# Recognition of a Bacteroidales KOW domain-containing protein by a helical minibinder

The starting design was a 91-residue minibinder that laid its second and third helices, and the loop between them, against a KOW domain-containing protein from Bacteroidales.

Target sequence: MSVKKKESYKWFAIRVTYGREIKLKAYLDTIKTESFVPLKLTEIIRKGKTKKELLPAIRNLIFIHTNRSTLDILKKELESSIPIRYMIDKARKMPIIVPDDQMKHFIAISGAQDEQTLFLTHIAPVLRNGTRVRVVSGIFKGVEGTIVRIKRDRRIMVNIDGVIAVVSAHIHPSLLEKIDTL

Starting design: MTYEELEEIGRRILARMPEEYRREAGEEIKHAGVDVANDLQLQEFTPEELRELVEEIARHEIKDPRIREKFVEVAVEEFSEILRRRAEAAQ

The predicted pose of the binder on its target:
Amino acid sequence: MSVKKKESYKWFAIRVTYGREIKLKAYLDTIKTESFVPLKLTEIIRKGKTKKELLPAIRNLIFIHTNRSTLDILKKELESSIPIRYMIDKARKMPIIVPDDQMKHFIAISGAQDEQTLFLTHIAPVLRNGTRVRVVSGIFKGVEGTIVRIKRDRRIMVNIDGVIAVVSAHIHPSLLEKIDTL
Amino acid sequence: MTYEELEEIGRRILARMPEEYRREAGEEIKHAGVDVANDLQLQEFTPEELRELVEEIARHEIKDPRIREKFVEVAVEEFSEILRRRAEAAQ
Repeated sequence: MSVKKKESYKWFAIRVTYGREIKLKAYLDTIKTESFVPLKLTEIIRKGKTKKELLPAIRNLIFIHTNRSTLDILKKELESSIPIRYMIDKARKMPIIVPDDQMKHFIAISGAQDEQTLFLTHIAPVLRNGTRVRVVSGIFKGVEGTIVRIKRDRRIMVNIDGVIAVVSAHIHPSLLEKIDTL
Repeated sequence: MTYEELEEIGRRILARMPEEYRREAGEEIKHAGVDVANDLQLQEFTPEELRELVEEIARHEIKDPRIREKFVEVAVEEFSEILRRRAEAAQ
């Protein structure tokens, strides 16, 4: 048997329409395709009452973990039901690809579902180029990102370039170590 | 942007559509406008890229080709103005 090396899986940033990212995730789960929708605890009014619900942090955004050829087939199959669009890396004119390790960091911070978690778009260059750090212990141990400061709180930001960034709740400074970039 | 701010942009586009189209496909039109506004929160677009985005979303969300064509015209004009104001505010 000739075992062909499987095309490595990558994370793709995907747009849907009509707020269908949760519906799409449910379908992808049934076909065992890994995906992630960033969720944020959101205050809503239902039947005159205020409630908190987990809703997509950014409407119409889902990340899919697959390879390009499988993704292209999926897009064709979904065209008549839940059409998708690839978010494009403008400089390369190709779909945005998120490396697995960076996506792990993003999922770890966003998946904590803490009220202090922030999602940011259109990040200024100074924030993207801030000091790189790694969390050395605690629930975020091993997460890498950029240190940011909100009032007296130090936080870690994980940026997915061209898409979205997530900023953690407060992290005690003793849990952060600077890391060098190449 | 908040969901309410996105809804307002969708309503502005809907108000600029012909009355017949508003009656026939009002929810589709408003929703397509909201979805374009959502995409503009994530990425920057040139005028050509904006038109392509609006056309693709209209194709996915508005069934009637006549309404789709008019939506594209109205939405491109509306969002071009929004992007122009954003560029001026950033200077």

On binder helix 2, Asp35 sat among target Thr17, Tyr18, Arg59 and Asn60, Asp39 paired with target Arg15 and Arg85, and Leu42 rested on a patch around target Ile58 and Met87. The loop hydrogen-bonded to target Ile88 and Lys90, while helix 3 covered target Arg85. All structures, and every verdict on whether a substitution helped, hurt or left binding alone, came from computation rather than measurement. Each step altered the incumbent, the best design to that point.

## 1. Asp39Ser

Asp39Ser left predicted affinity essentially unchanged, and the starting design remained the incumbent. Serine replaced the salt bridges to target Arg15 and Arg85 with a hydrogen bond to Arg85, suggesting that a charge here was dispensable.

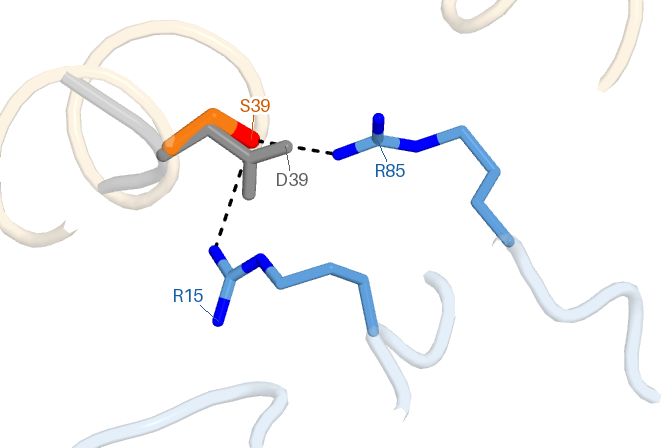
Asp39Ser beside target Arg15 and Arg85, with the old side chain gray, the new one orange and target residues blue. Each close-up shows one of several predicted models, with close polar atoms joined by dashes; the description keeps to bonds found in a majority of the models.

## 2. Asp35Glu

Asp35Glu was strongly disfavored by the calculation. Aspartate had touched target Thr17, hydrogen-bonded to Asn60 and the Tyr18 backbone, and paired with Arg59. Glutamate kept the charge but yielded no reliable binding geometry, so its extra methylene probably put the carboxylate out of register.

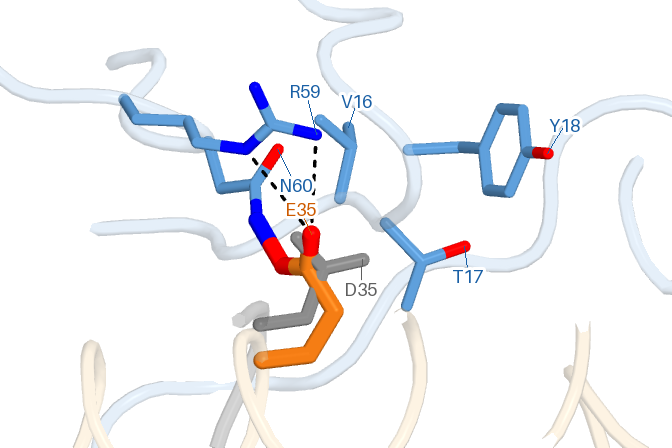
Asp35Glu among target Thr17, Tyr18, Arg59 and Asn60.

## 3. Asn38Ala

With Asn38Ala, predicted affinity increased, and the variant became the incumbent. Both side chains lay against target Arg59, so the contacts offered no clear explanation. Alanine may have steadied helix 2 or spared the cost of desolvating an amide.

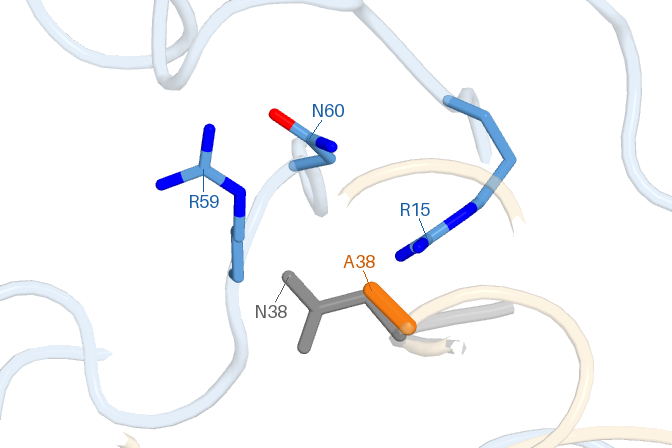
Asn38Ala near target Arg15, Arg59 and Asn60.

## 4. Asp35Trp

Asp35Trp ranked far below the incumbent. Where aspartate had hydrogen-bonded to target Tyr18 and Asn60, the indole was presumably too bulky, and the binder could not be placed with confidence.

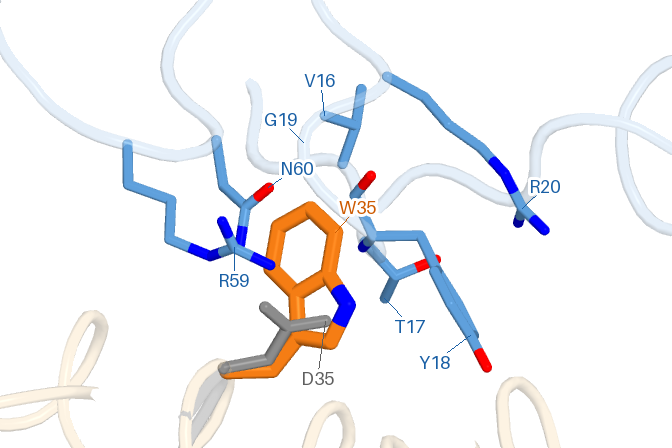
Asp35Trp laid onto the earlier design's pose, near target Thr17, Tyr18, Arg59 and Asn60.

## 5. Leu53Asp

Leu53Asp ranked level with the incumbent and was not retained. This helix 3 leucine had only grazed target Arg85, whereas aspartate formed a salt bridge with it. The ion pair may have repaid little more than its own desolvation.

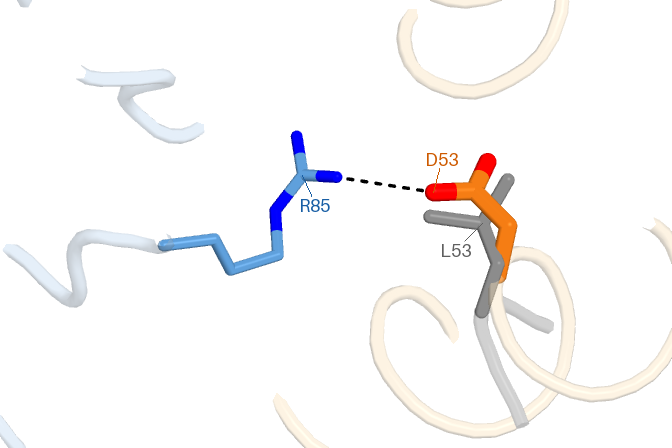
Leu53Asp beside target Arg85.

## 6. Asp35Gly

Predicted binding was weaker with Asp35Gly. Glycine merely brushed target Thr17 and Asn60, giving up aspartate's hydrogen bonds and salt bridge. The complex still had a defined pose, suggesting that a gap here was less disruptive than an oversized side chain.

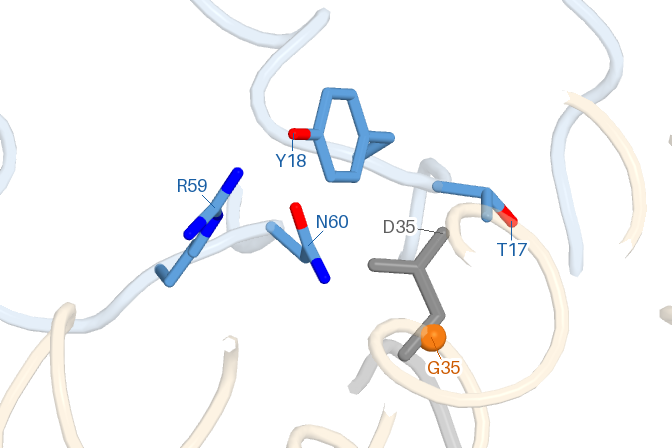
Asp35Gly among target Thr17, Tyr18, Arg59 and Asn60.

## 7. Asp35Ile

Asp35Ile underperformed severely in silico, and no dependable pose emerged. A branched hydrocarbon cannot accept aspartate's hydrogen bonds from target Asn60 and the Tyr18 backbone, and it probably crowded those groups as well.

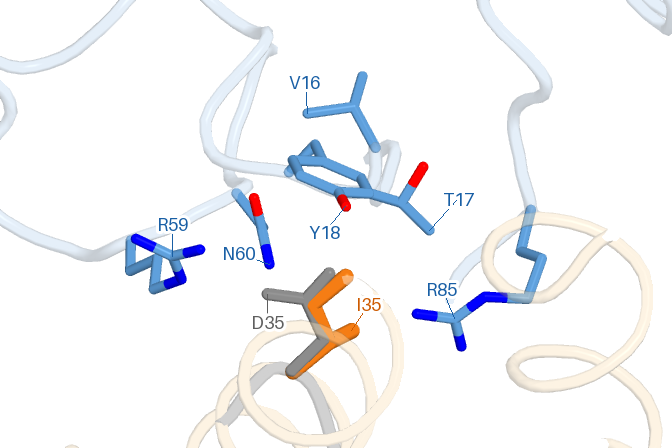
Asp35Ile superimposed on the earlier design's pose, near target Thr17, Tyr18, Arg59 and Asn60.

## 8. Glu61Tyr

The calculation was indifferent to Glu61Tyr, so glutamate stayed. From helix 3, it had rested against target Thr17 and Tyr18. Tyrosine kept the Thr17 contact and hydrogen-bonded to the Tyr18 backbone, a gain perhaps offset by losses such as the bond from binder His60 to target Glu79.

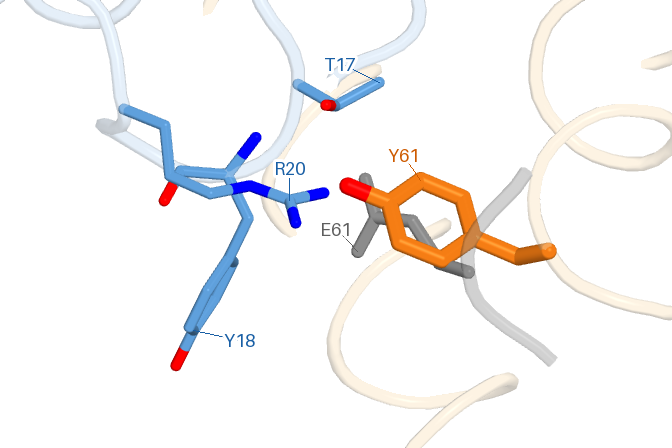
Glu61Tyr beside target Thr17, Tyr18 and Arg20.

## 9. Asp39Glu

Asp39Glu preserved predicted affinity without displacing the incumbent. Glutamate maintained the salt bridges to target Arg15 and Arg85 and added packing against both. Together with the serine result, this suggested a forgiving position, perhaps because flexible arginines can adjust to different partners.

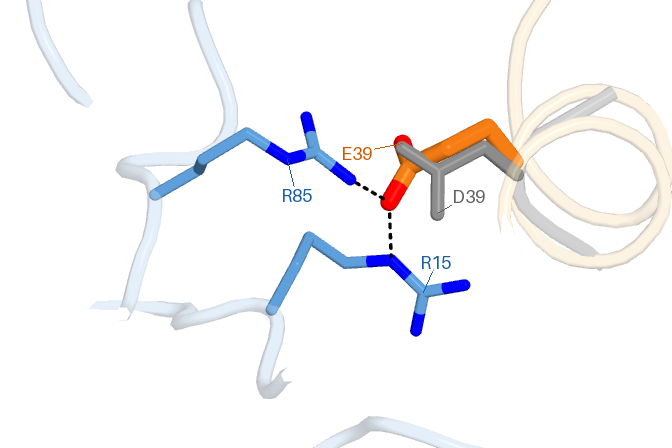
Asp39Glu with target Arg15 and Arg85.

## 10. Gly26Ser

Gly26Ser made no appreciable difference to the ranking and was set aside. Although on helix 2, neither residue maintained contact with the target.

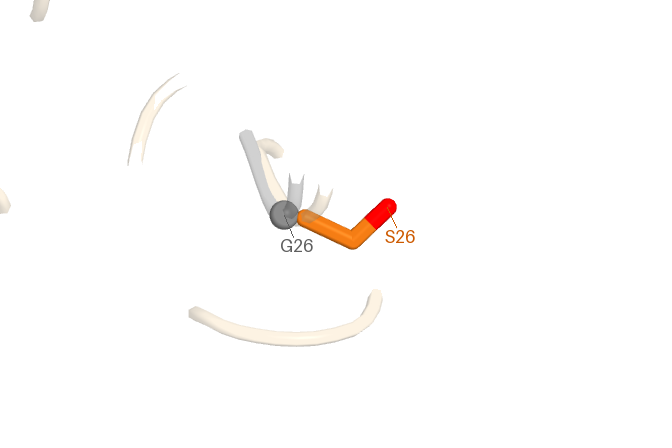
Gly26Ser, with no target residue close enough to draw.

## 11. Glu78Asp

Glu78Asp outperformed the incumbent in silico and was carried forward with Asn38Ala. Neither acid engaged the target steadily from this helix 4 position. Elsewhere, binder Glu7 gained contacts with target Tyr18 and replaced binder Asp35 as the salt-bridge partner of target Arg59. Similar shifts had accompanied neutral steps, however, so the contacts did not explain the gain.

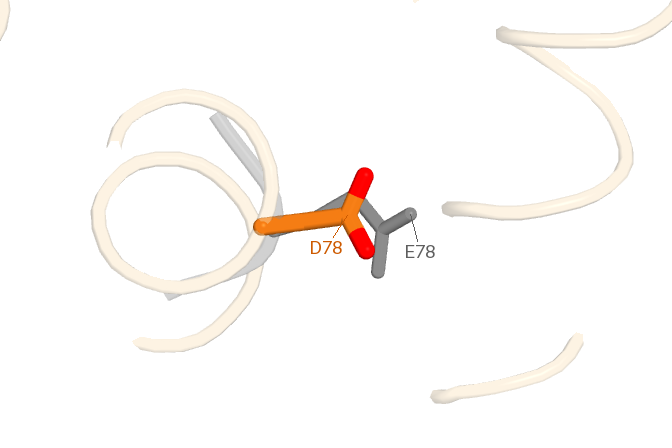
Glu78Asp, with no target residue within drawing range.

## 12. Glu56Asp

Predicted affinity decreased with Glu56Asp. On helix 3, glutamate had formed a salt bridge with target Lys75 while lying against Arg85. The shorter aspartate exchanged these contacts for a salt bridge to Arg85, and binder Glu7 lost its hold on target Tyr18. Reach and packing apparently mattered more than another charge beside the arginine.

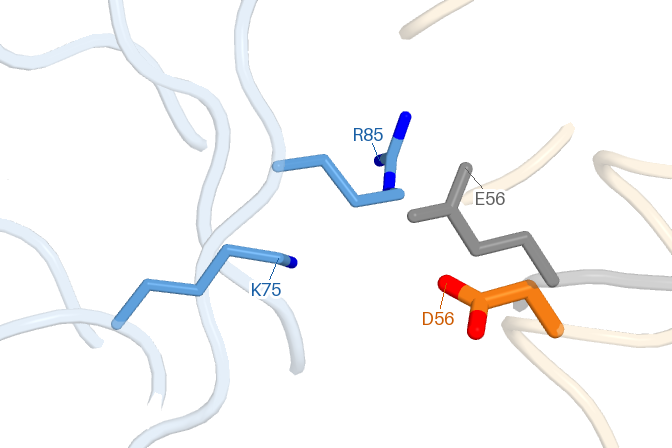
Glu56Asp near target Lys75 and Arg85.

## 13. Arg12Lys

Arg12Lys was neither favored nor disfavored, and the incumbent stood. The substitution conserved a positive charge on helix 1, at a position with no persistent target contact before or after.

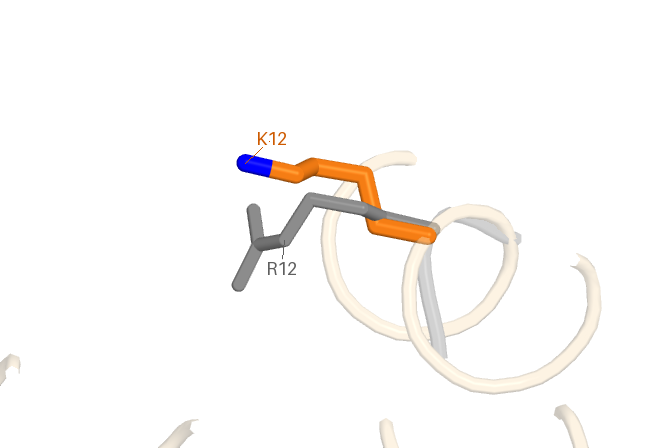
Arg12Lys, with no target residue near enough to show.

## 14. Leu42Phe

Leu42Phe made predicted binding much weaker. Leucine had nestled against target Arg15, Ile58 and Met87, and phenylalanine touched these along with Thr121 and Val163. Broader contact need not mean a better fit, and the rigid ring was probably too large or poorly shaped for this patch.

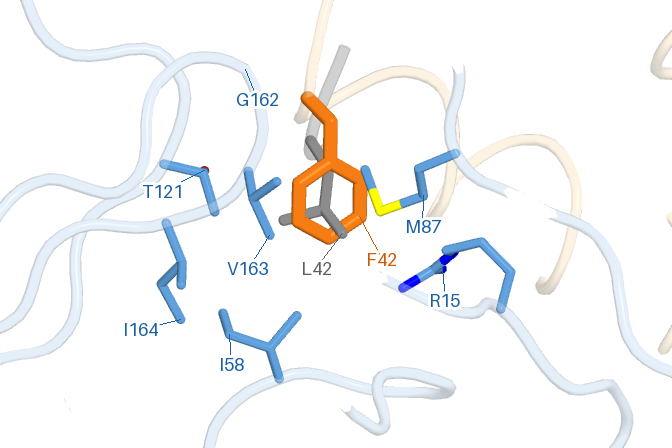
Leu42Phe among target Arg15, Ile58, Met87, Thr121 and Val163.

## 15. Glu61Phe

Glu61Phe ranked about the same as the incumbent and was not kept. Glutamate had leaned on target Thr17, and the ring extended that contact to Tyr18. As with tyrosine, the site appeared to accommodate an aromatic group without rewarding it.

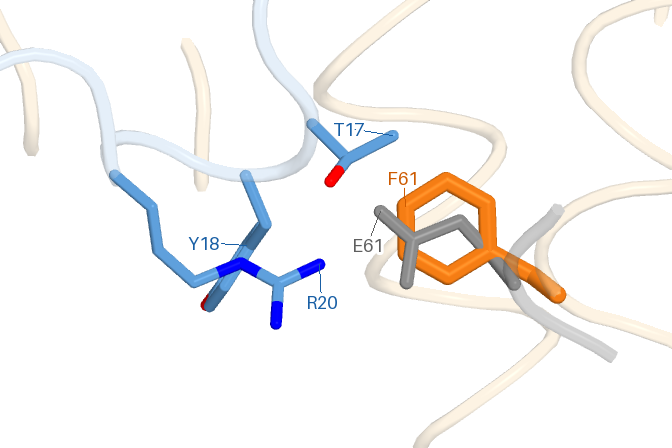
Glu61Phe beside target Thr17, Tyr18 and Arg20.

## 16. Asp35Tyr

Predicted affinity fell sharply with Asp35Tyr, which gave no trustworthy model of the complex. The incumbent's aspartate lacked the salt bridge to target Arg59 but still hydrogen-bonded to Asn60 and the Tyr18 backbone. Its value therefore seemed to lie in compact polar recognition, which a bulky phenol could not reproduce.

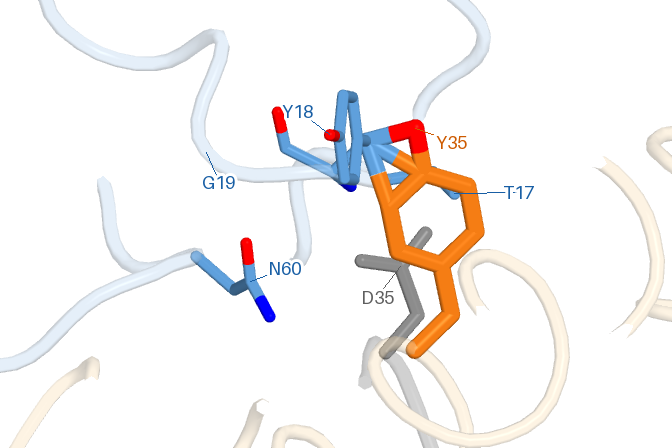
Asp35Tyr near target Thr17, Tyr18, Gly19 and Asn60.

## 17. Leu6Gln

Leu6Gln was favored by the calculation and became the incumbent. On helix 1, leucine had simply lain against target Arg59, whereas glutamine hydrogen-bonded to it. Binder Tyr3 also gained hydrogen bonds to that arginine, while binder Glu7 and Lys30 lost theirs to target Tyr18. Better polar complementarity around the arginine plausibly accounted for the improvement.

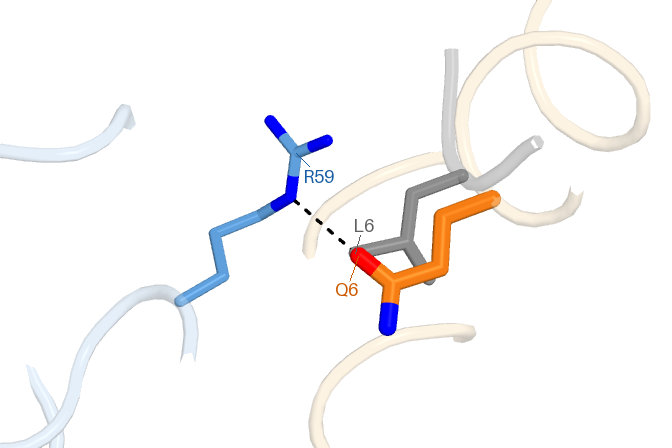
Leu6Gln beside target Arg59.

## The resulting design

The best design was Leu6Gln/Asn38Ala/Glu78Asp, which ranked far above the start and had a confidently predicted interface.

Final sequence: MTYEEQEEIGRRILARMPEEYRREAGEEIKHAGVDVAADLQLQEFTPEELRELVEEIARHEIKDPRIREKFVEVAVEDFSEILRRRAEAAQ

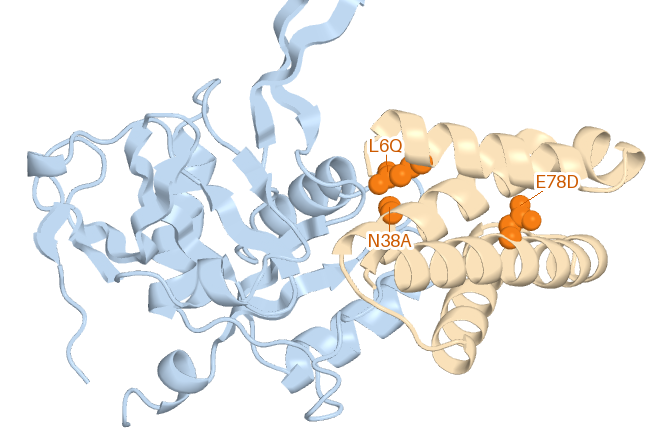
The whole final complex, with the target pale blue, the binder pale orange and side chains that differ from the start as orange spheres.

## What this target wants from a binder

The predictions favored an interface anchored by binder Asp35, hydrogen-bonded to target Asn60 and the Tyr18 backbone, and binder Leu42, seated against target Arg15, Ile58 and Met87. Around these anchors, they preferred glutamate at binder position 56, lying along target Arg85, with a small alanine at 38 and a hydrogen-bonding glutamine at 6 beside target Arg59. Aspartate at binder position 78 was favored for no evident structural reason.

The calculation tolerated the alternatives tried at binder positions 12, 26, 39, 53 and 61, and the loop contacts went untested. It argued against shortening binder Glu56, placing phenylalanine at 42, and every tested replacement of Asp35, even the like-charged glutamate.